Substitutions in a nanobody designed against a DUF1987 protein

The target was a DUF1987 domain-containing protein from Bacteroidota. Its site combined loops carrying charged and aromatic side chains with a helical surface where acidic residues bordered a hydrophobic patch. All structures and binding effects were computed rather than measured, and may be in error.

Target sequence: MDTLIIEGSSKTPKVVFDADKGDLLLEGRSIPENSLEFYIPLMEWLDDYSQEVNTDTIVHMKLEYFNTSSSKCILDFFRKLETISKRGNKISVKWYYEEDDEDMLEAGEDYEAIVGLPFVMVEQEEV

Starting nanobody (VHH) sequence: QVQLQESGGGLVQPGGSLRLSCAASGFTIGDYLMSWVRQAPGEGREWVSDIKSRSGKIFYADSVKGRFTIARDNVKNTLYLLMDSLKSDDTAVYYCAREGMGRVFGGSDGGIHWGQGTQVTVSS

Modelled complex:
């Protein structure tokens, strides 16, 4: 299936979902005025991805910041990935955070606590 | 109660300078993503600059980079926008905005809080 590519902006992250490699990337800031509208194409891509078997998937969450409405969309995104994982695909999440960004680390730990996917917290000097 | 009050707008000639202020009450500005957003007549809102909560990391729109400076004074609980080399295209109402960080637990303070805006007019 085709790679999903969405250009990043000052308010929305860059998206690169590559089914062949099993790499799903969100990078940047998620502060859209309409979070549902932004995330719908990602959710639809995952529906198609669930029909196409890939043995391993790594989700790279490289968000520098995200707002409250995005947090609910991200939870729904992870819930859909959980459902896909139950079909036999191995799915893991890399949650990137900047070295001194305790808020972003804690946000990742919140998701890890309630989402049934393995998370790896990745510290970086800059995200 | 959360309040944001902008000031410092006015009429200025091209090439001039202005300093906008946004006095915040009811919350600590250092805890939030704070932004300047502008709206020219007949146009949508355009993001200008923001400053991240704890780290103080700063971002600018390409259209203002090198000319505008965002600053935060946590003691006075005030956000600033220093505007240099003003152009007619900078004519707009400038708003101060507060955005909360999302959390799975306790993200109930979400939503953007806006100030009333201050008019900046760049005209010869």

Residues were numbered sequentially along each chain, not by an antibody scheme. At the start, the binder's CDR2 formed salt bridges with the target, while CDR3 ran past target Tyr65 and Phe66 onto the helices. Each variant was compared with the parent sequence, meaning the best design up to that point.

Variant 1. When Gly102 to Pro and Val104 to Gly were put into the binder, predicted affinity fell sharply. In the parent sequence, Gly102 had made a backbone hydrogen bond with target Phe66, and Val104 had rested against target Asp110, Tyr111 and Ile114. The variant could not be placed reliably on the target. Proline lacks a backbone NH and glycine has no side chain to pack, so either CDR3 substitution could have been responsible. Neither was kept.

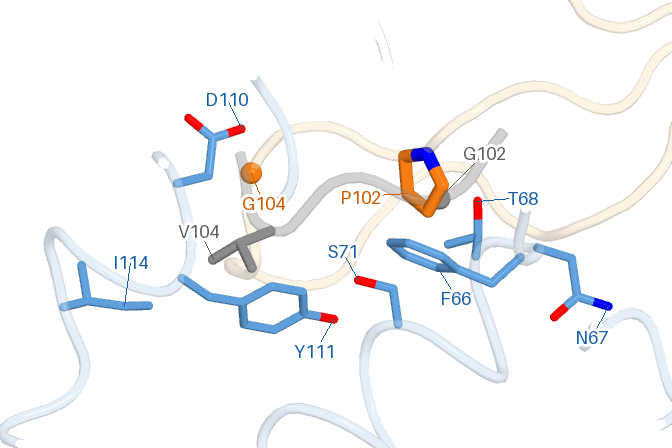
Gly102 to Pro and Val104 to Gly, with old side chains in gray, new ones in orange and target residues, including Phe66, Tyr111 and Ile114, in blue. Each close-up shows one of several predicted models, with close polar atoms joined by dashes; some don't hold up in repeat predictions, and the text doesn't count them.

Variant 2. The variant carrying Arg54 to Asp and Met101 to Tyr was predicted to bind far less strongly than the parent sequence and was discarded. Binder Arg54, in CDR2, had formed salt bridges with target Glu102 and Asp103, while Met101, in CDR3, had lain against target Tyr65, Asp103 and Met104. No dependable binding mode emerged. Repulsion of the aspartate and crowding by the rigid tyrosine ring were both plausible causes.

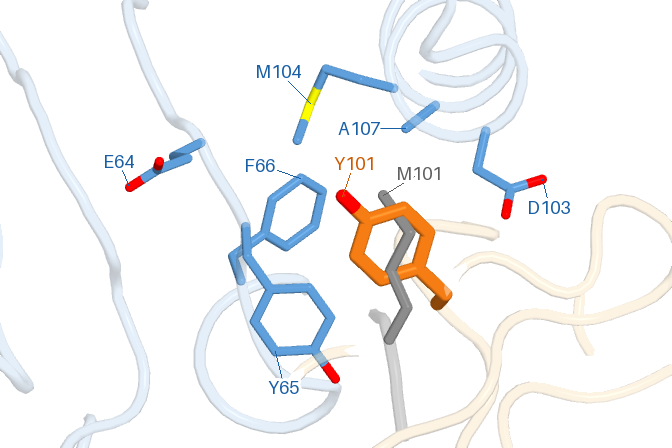
Met101 to Tyr beside target Tyr65, Phe66, Asp103 and Met104.

Variant 3. After Val104 to Pro in CDR3, computed affinity stayed about level. Proline covered the same target residues as valine: Asp110, Tyr111 and Ile114. New hydrogen bonds joined the backbones of binder Gly100 and Arg103 to target Tyr65 and Ser71, respectively, without evident benefit. One compact nonpolar residue apparently served as well as the other, and the parent sequence was retained.

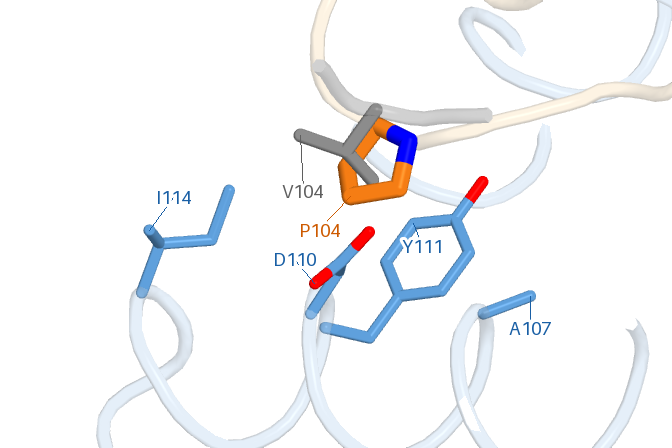
Val104 to Pro with target Asp110, Tyr111 and Ile114.

Variant 4. Lys52 to Arg in CDR2 registered a large predicted loss of affinity and was dropped. The lysine had contacted target Glu64 and Tyr65, hydrogen bonded to the Glu64 backbone and formed a salt bridge with target Asp101. With arginine, the binder's position became uncertain. Because the charge was conserved, the result suggested that the broad guanidinium group fitted poorly where the slimmer amine had sat.

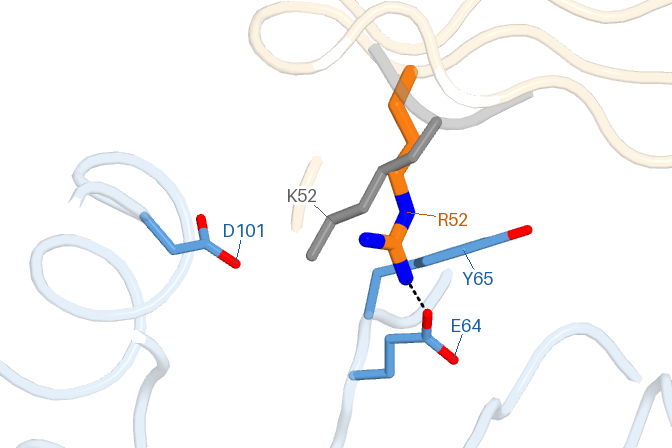
Lys52 to Arg near target Glu64, Tyr65 and Asp101.

Variant 5. With Glu99 to Arg in CDR3, the modelled interaction lost much of its strength. The glutamate had packed against target Ile31 and Asn67, hydrogen bonding to the latter and, through its backbone, to target Tyr65. The variant gave no reliable complex and was set aside. Arginine is longer and donates hydrogen bonds where glutamate accepts them, which may not have suited this polar contact.

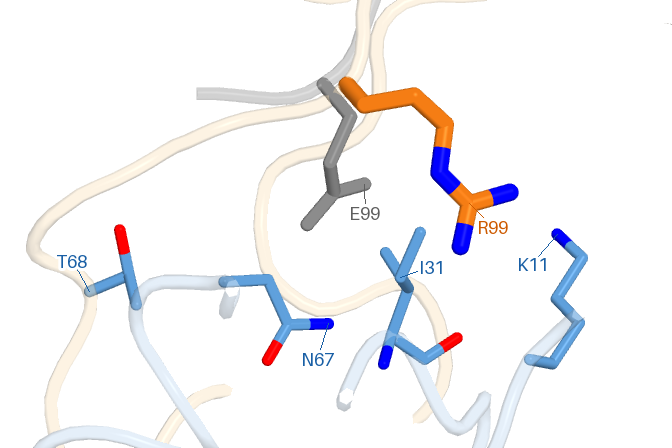
Glu99 to Arg, overlaid on the earlier design's pose, with target Lys11, Ile31 and Asn67.

Variant 6. When Met101 to Asn was introduced into CDR3, predicted affinity fell. Methionine's packing against target Tyr65, Asp103 and Met104 disappeared, and the residue's backbone hydrogen bonding moved from target Tyr65 to Thr68. Binder Glu99 also lost its bond to target Tyr65, and binder Val104 its contact with target Ile114. A short polar side chain probably could not seat the loop as methionine had, so methionine stayed.

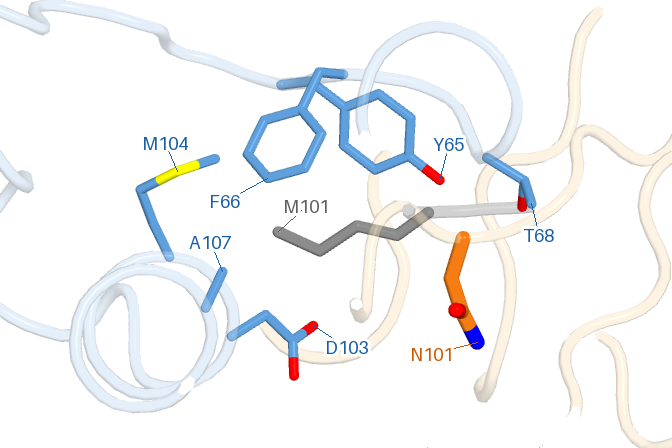
Met101 to Asn with target Tyr65, Thr68, Asp103 and Met104.

Variant 7. The variant combining Gly100 to Tyr and Gly110 to Tyr, both in CDR3, appeared in the model to bind far more weakly. Binder Gly100 had only grazed the target from Tyr65 to Thr68, and binder Gly110 had just reached target Thr68. No convincing bound arrangement was found. The rings may have lacked room or restricted the loop, although their effects could not be separated. Both were rejected.

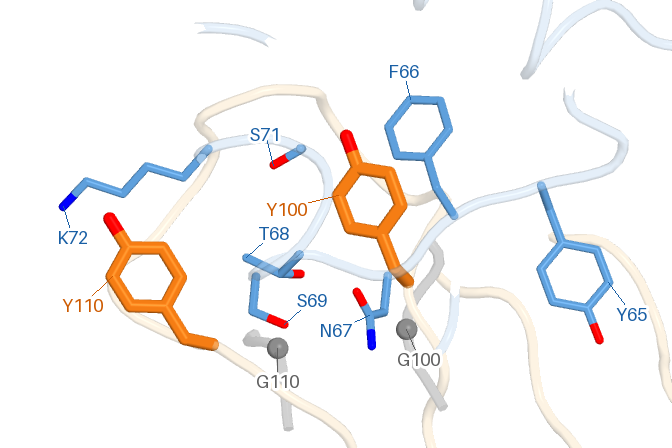
Gly100 to Tyr and Gly110 to Tyr near target Tyr65, Asn67, Thr68 and Lys72.

Variant 8. As a result of Asp50 to Glu and Phe59 to Asn in CDR2, computed affinity decreased greatly. Both original residues had engaged target Arg29, the aspartate through a salt bridge and the phenylalanine through packing that extended to target Glu64. The variant had no well-defined placement and was not kept. Lengthening the acid may have misaligned the charge pair, or removing the ring may have cost useful contact surface.

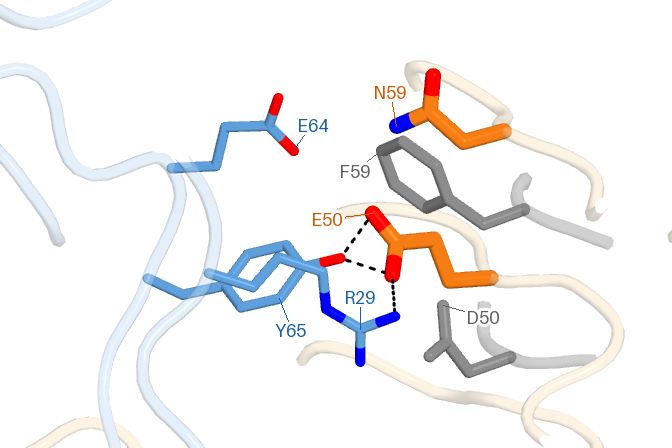
Asp50 to Glu and Phe59 to Asn with target Arg29, Glu64 and Tyr65.

Variant 9. Gly100 to Lys with Val104 to Ala, both in CDR3, brought a large predicted loss of affinity. Lysine put a long, positive side chain where glycine had skirted target Tyr65 to Thr68, and alanine shortened the group that had met target Asp110, Tyr111 and Ile114. Without a trustworthy complex, neither could be singled out, and the parent sequence stood.

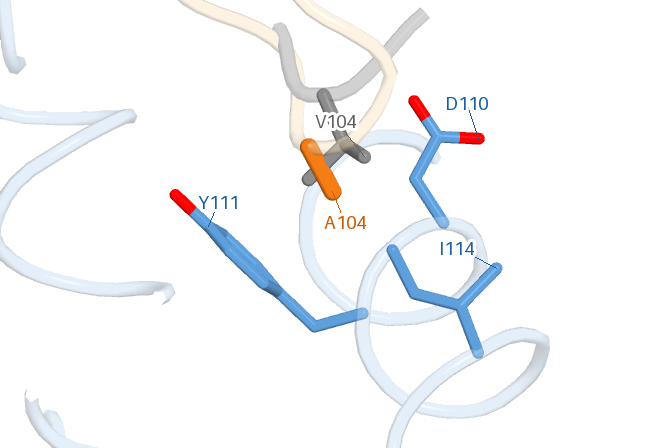
Val104 to Ala beside target Asp110, Tyr111 and Ile114.

Variant 10. With Ser53 to Asn in CDR2, the modelled interaction gained strength. Serine had made only marginal contact with target Tyr65 and Asp103, whereas asparagine hydrogen bonded to that aspartate, presumably because its amide reached farther. The gain came even though binder Lys52 lost its bond to the backbone of target Glu64 and binder Lys57 its salt bridge with target Glu98. This variant became the parent sequence.

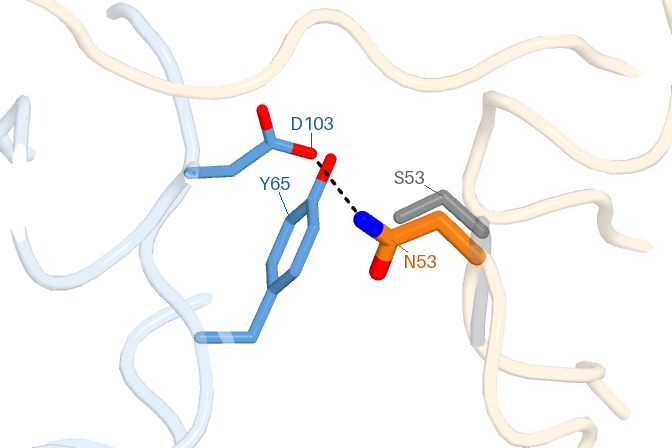
Ser53 to Asn with target Tyr65 and Asp103.

Variant 11. When Gly102 to Val was put into CDR3, predicted affinity fell steeply. Valine touched target Phe66 but lacked the backbone-to-backbone hydrogen bond that glycine had made with it. Binder Glu99 also lost its contacts with target Asn67, and binder Met101 its backbone bond to target Tyr65. A branched side chain probably held the two backbones apart, and glycine was retained.

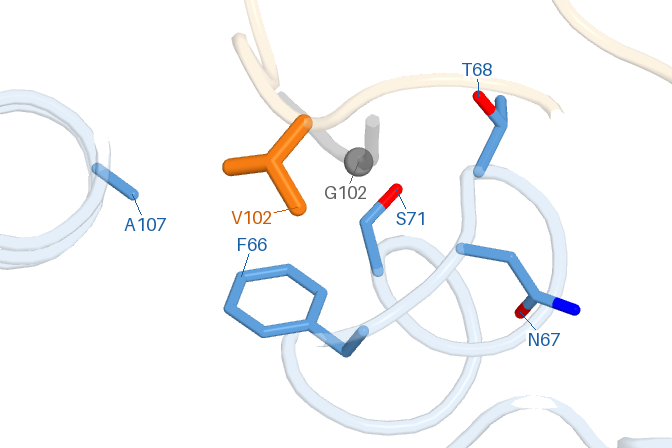
Gly102 to Val near target Phe66, Asn67, Thr68 and Ser71.

Variant 12. The Met101 to Ile variant was predicted to bind less strongly than the parent sequence and was not adopted. Like asparagine, isoleucine gave up the packing against target Tyr65, Asp103 and Met104 and bonded through its backbone to target Thr68 instead of Tyr65. New contacts from binder Leu33 to target Ile31 and binder Gly100 to target Tyr65 did not compensate. The position seemed to need methionine's long, unbranched shape, since hydrophobicity alone was insufficient.

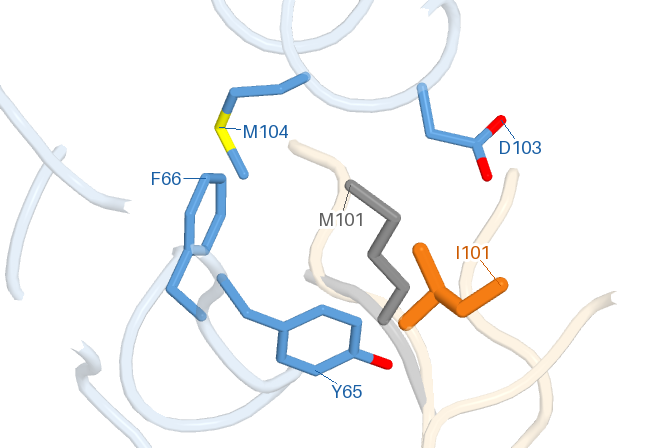
Met101 to Ile with target Tyr65, Phe66, Asp103 and Met104.

Variant 13. As a result of Val104 to Ile and Phe105 to Gly in CDR3, computed affinity decreased. Isoleucine kept contact with target Tyr111 and Ile114 and exchanged target Asp110 for Ser71 and Leu75. Glycine offered no lasting contact where the phenyl ring had covered target Asp110 and Ile114, and binder Glu99 separated from target Asn67. Losing the ring was a plausible cause, but it was not tested alone. Both substitutions were dropped.

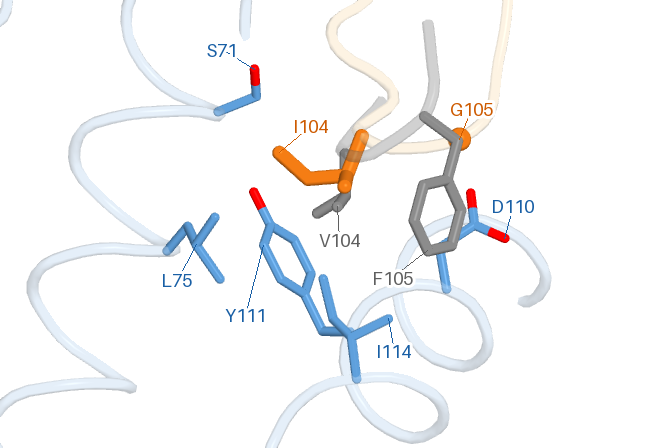
Val104 to Ile and Phe105 to Gly with target Ser71, Leu75, Asp110, Tyr111 and Ile114.

Variant 14. Gly100 to Glu in CDR3 registered a predicted gain in affinity and was carried forward alongside Asn53. In the parent sequence, glycine had shared a backbone hydrogen bond with target Thr68, whereas glutamate only brushed target Tyr65 to Thr68. Binder Lys52 and Lys57 also stopped packing against target Glu64, and binder Glu99 lost its hydrogen bond to target Asn67. The contacts did not explain the improvement.

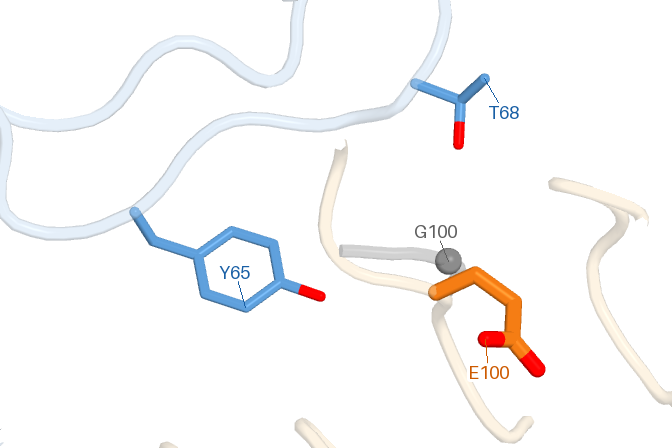
Gly100 to Glu near target Tyr65 and Thr68.

Variant 15. With Glu100 to Asn, the modelled interaction became much weaker, so glutamate was kept. Both residues made only light contact with target Tyr65 to Thr68. Elsewhere, binder framework residues Arg45 and Trp47 engaged target Glu33, and binder Lys52 regained target Glu64, while binder Trp47 and Phe105 left target Ser10 and Ala113, respectively. This suggested a shift of the binder, but the local contacts did not account for the loss.

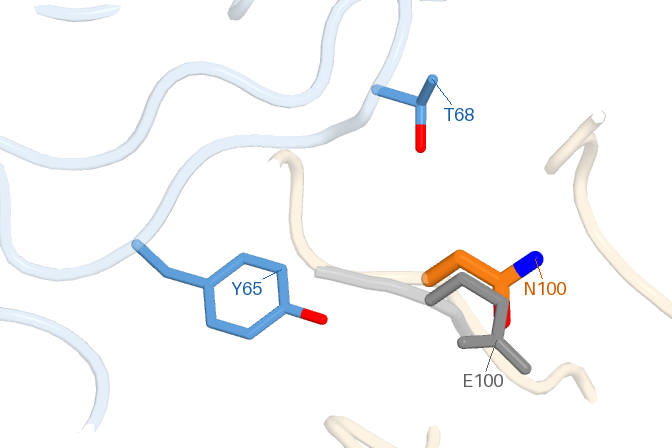
Glu100 to Asn beside target Tyr65 and Thr68.

Variant 16. When Asp50 to Phe was introduced into CDR2, predicted affinity dropped markedly. The substitution removed the carboxylate that had paired with target Arg29, and the binder could no longer be positioned with confidence. A bulky, uncharged ring probably suited this charged site poorly. The parent sequence was unchanged.

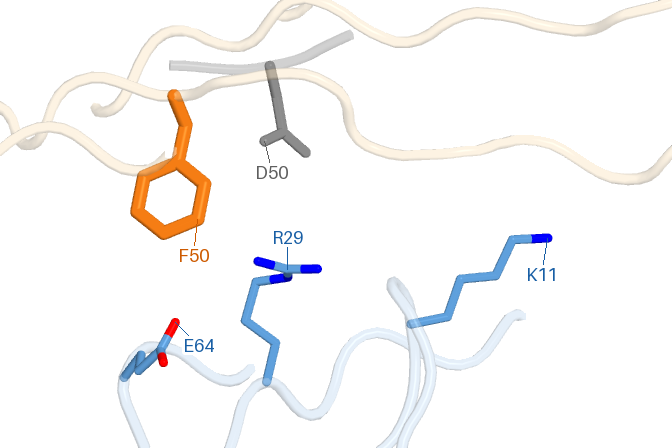
Asp50 to Phe with target Lys11, Arg29 and Glu64.

Variant 17. The variant carrying Val104 to Pro and Gly106 to Gln in CDR3 appeared in the model to bind more strongly and became the parent sequence. Proline again preserved contact with target Asp110, Tyr111 and Ile114, and the backbone of binder Arg103 again bonded to target Ser71, while binder Phe105 left target Ala113. Binder position 106 had no persistent target contact before or after. The loop may have stiffened, but proline alone had been neutral in an earlier background and glutamine was not tested separately, so neither could be credited.

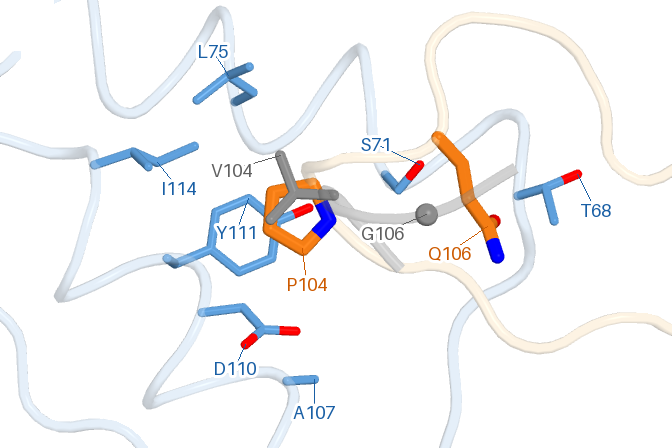
Val104 to Pro and Gly106 to Gln near target Thr68, Ser71, Tyr111 and Ile114.

Variant 18. After Glu100 to Gln, computed affinity was about the same, and glutamate was retained. Where glutamate had skimmed the surface, glutamine made a backbone hydrogen bond to target Thr68, which also gained a bond from binder Gln106. Negative charge therefore seemed dispensable at binder position 100. Given the result with the shorter asparagine, length may have mattered more among these polar side chains.

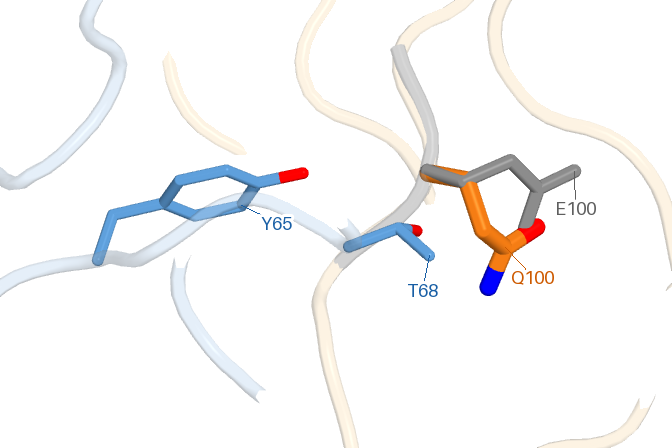
Glu100 to Gln with target Tyr65 and Thr68.

The best design overall was variant 17, which carried Ser53 to Asn, Gly100 to Glu, Val104 to Pro and Gly106 to Gln. It was predicted to bind far better than the starting nanobody, and its interface was modelled with confidence.

Final sequence: QVQLQESGGGLVQPGGSLRLSCAASGFTIGDYLMSWVRQAPGEGREWVSDIKNRSGKIFYADSVKGRFTIARDNVKNTLYLLMDSLKSDDTAVYYCAREEMGRPFQGSDGGIHWGQGTQVTVSS

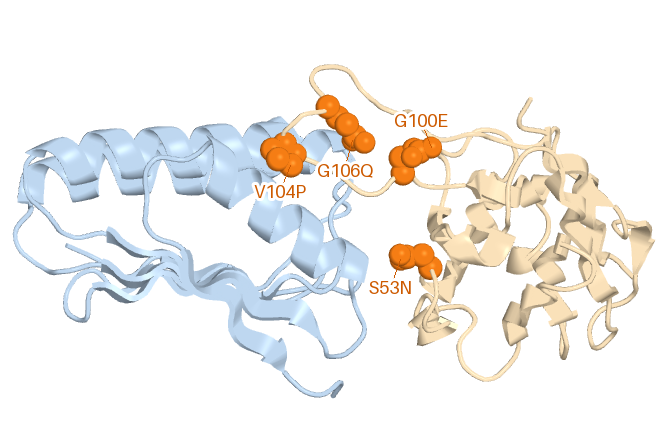
The final complex, with the target in pale blue, the binder in pale orange and side chains that differ from the start as orange spheres.

In CDR2, the predictions favored charged and polar side chains of closely matched size. Binder Asp50 paired with target Arg29, against which binder Phe59 packed, and binder Lys52 and Lys57 paired with target Asp101 and Glu64, respectively. Binder Asn53 and Arg54 both engaged target Asp103. Binder Leu33 added nonpolar contact with target Tyr65, and binder Trp47 lay against target Ser10 and Lys11.

In CDR3, the predictions favored Glu or Gln at binder position 100, a flexible Met101 against target Tyr65 and Met104, and Gly102 for backbone pairing with target Phe66. Binder Arg103 supplied a positive charge for target Asp110, while a compact Pro or Val at binder position 104, followed by Phe105, covered the patch around target Ile114. The predictions disfavored arginine at binder positions 52 and 99, phenylalanine at 50, asparagine at 100, shorter or branched side chains at 101 and added bulk at 102. Trimming binder positions 104 or 105 and reversing the charge at 54 also fared poorly, although only in combination with other substitutions were these tested.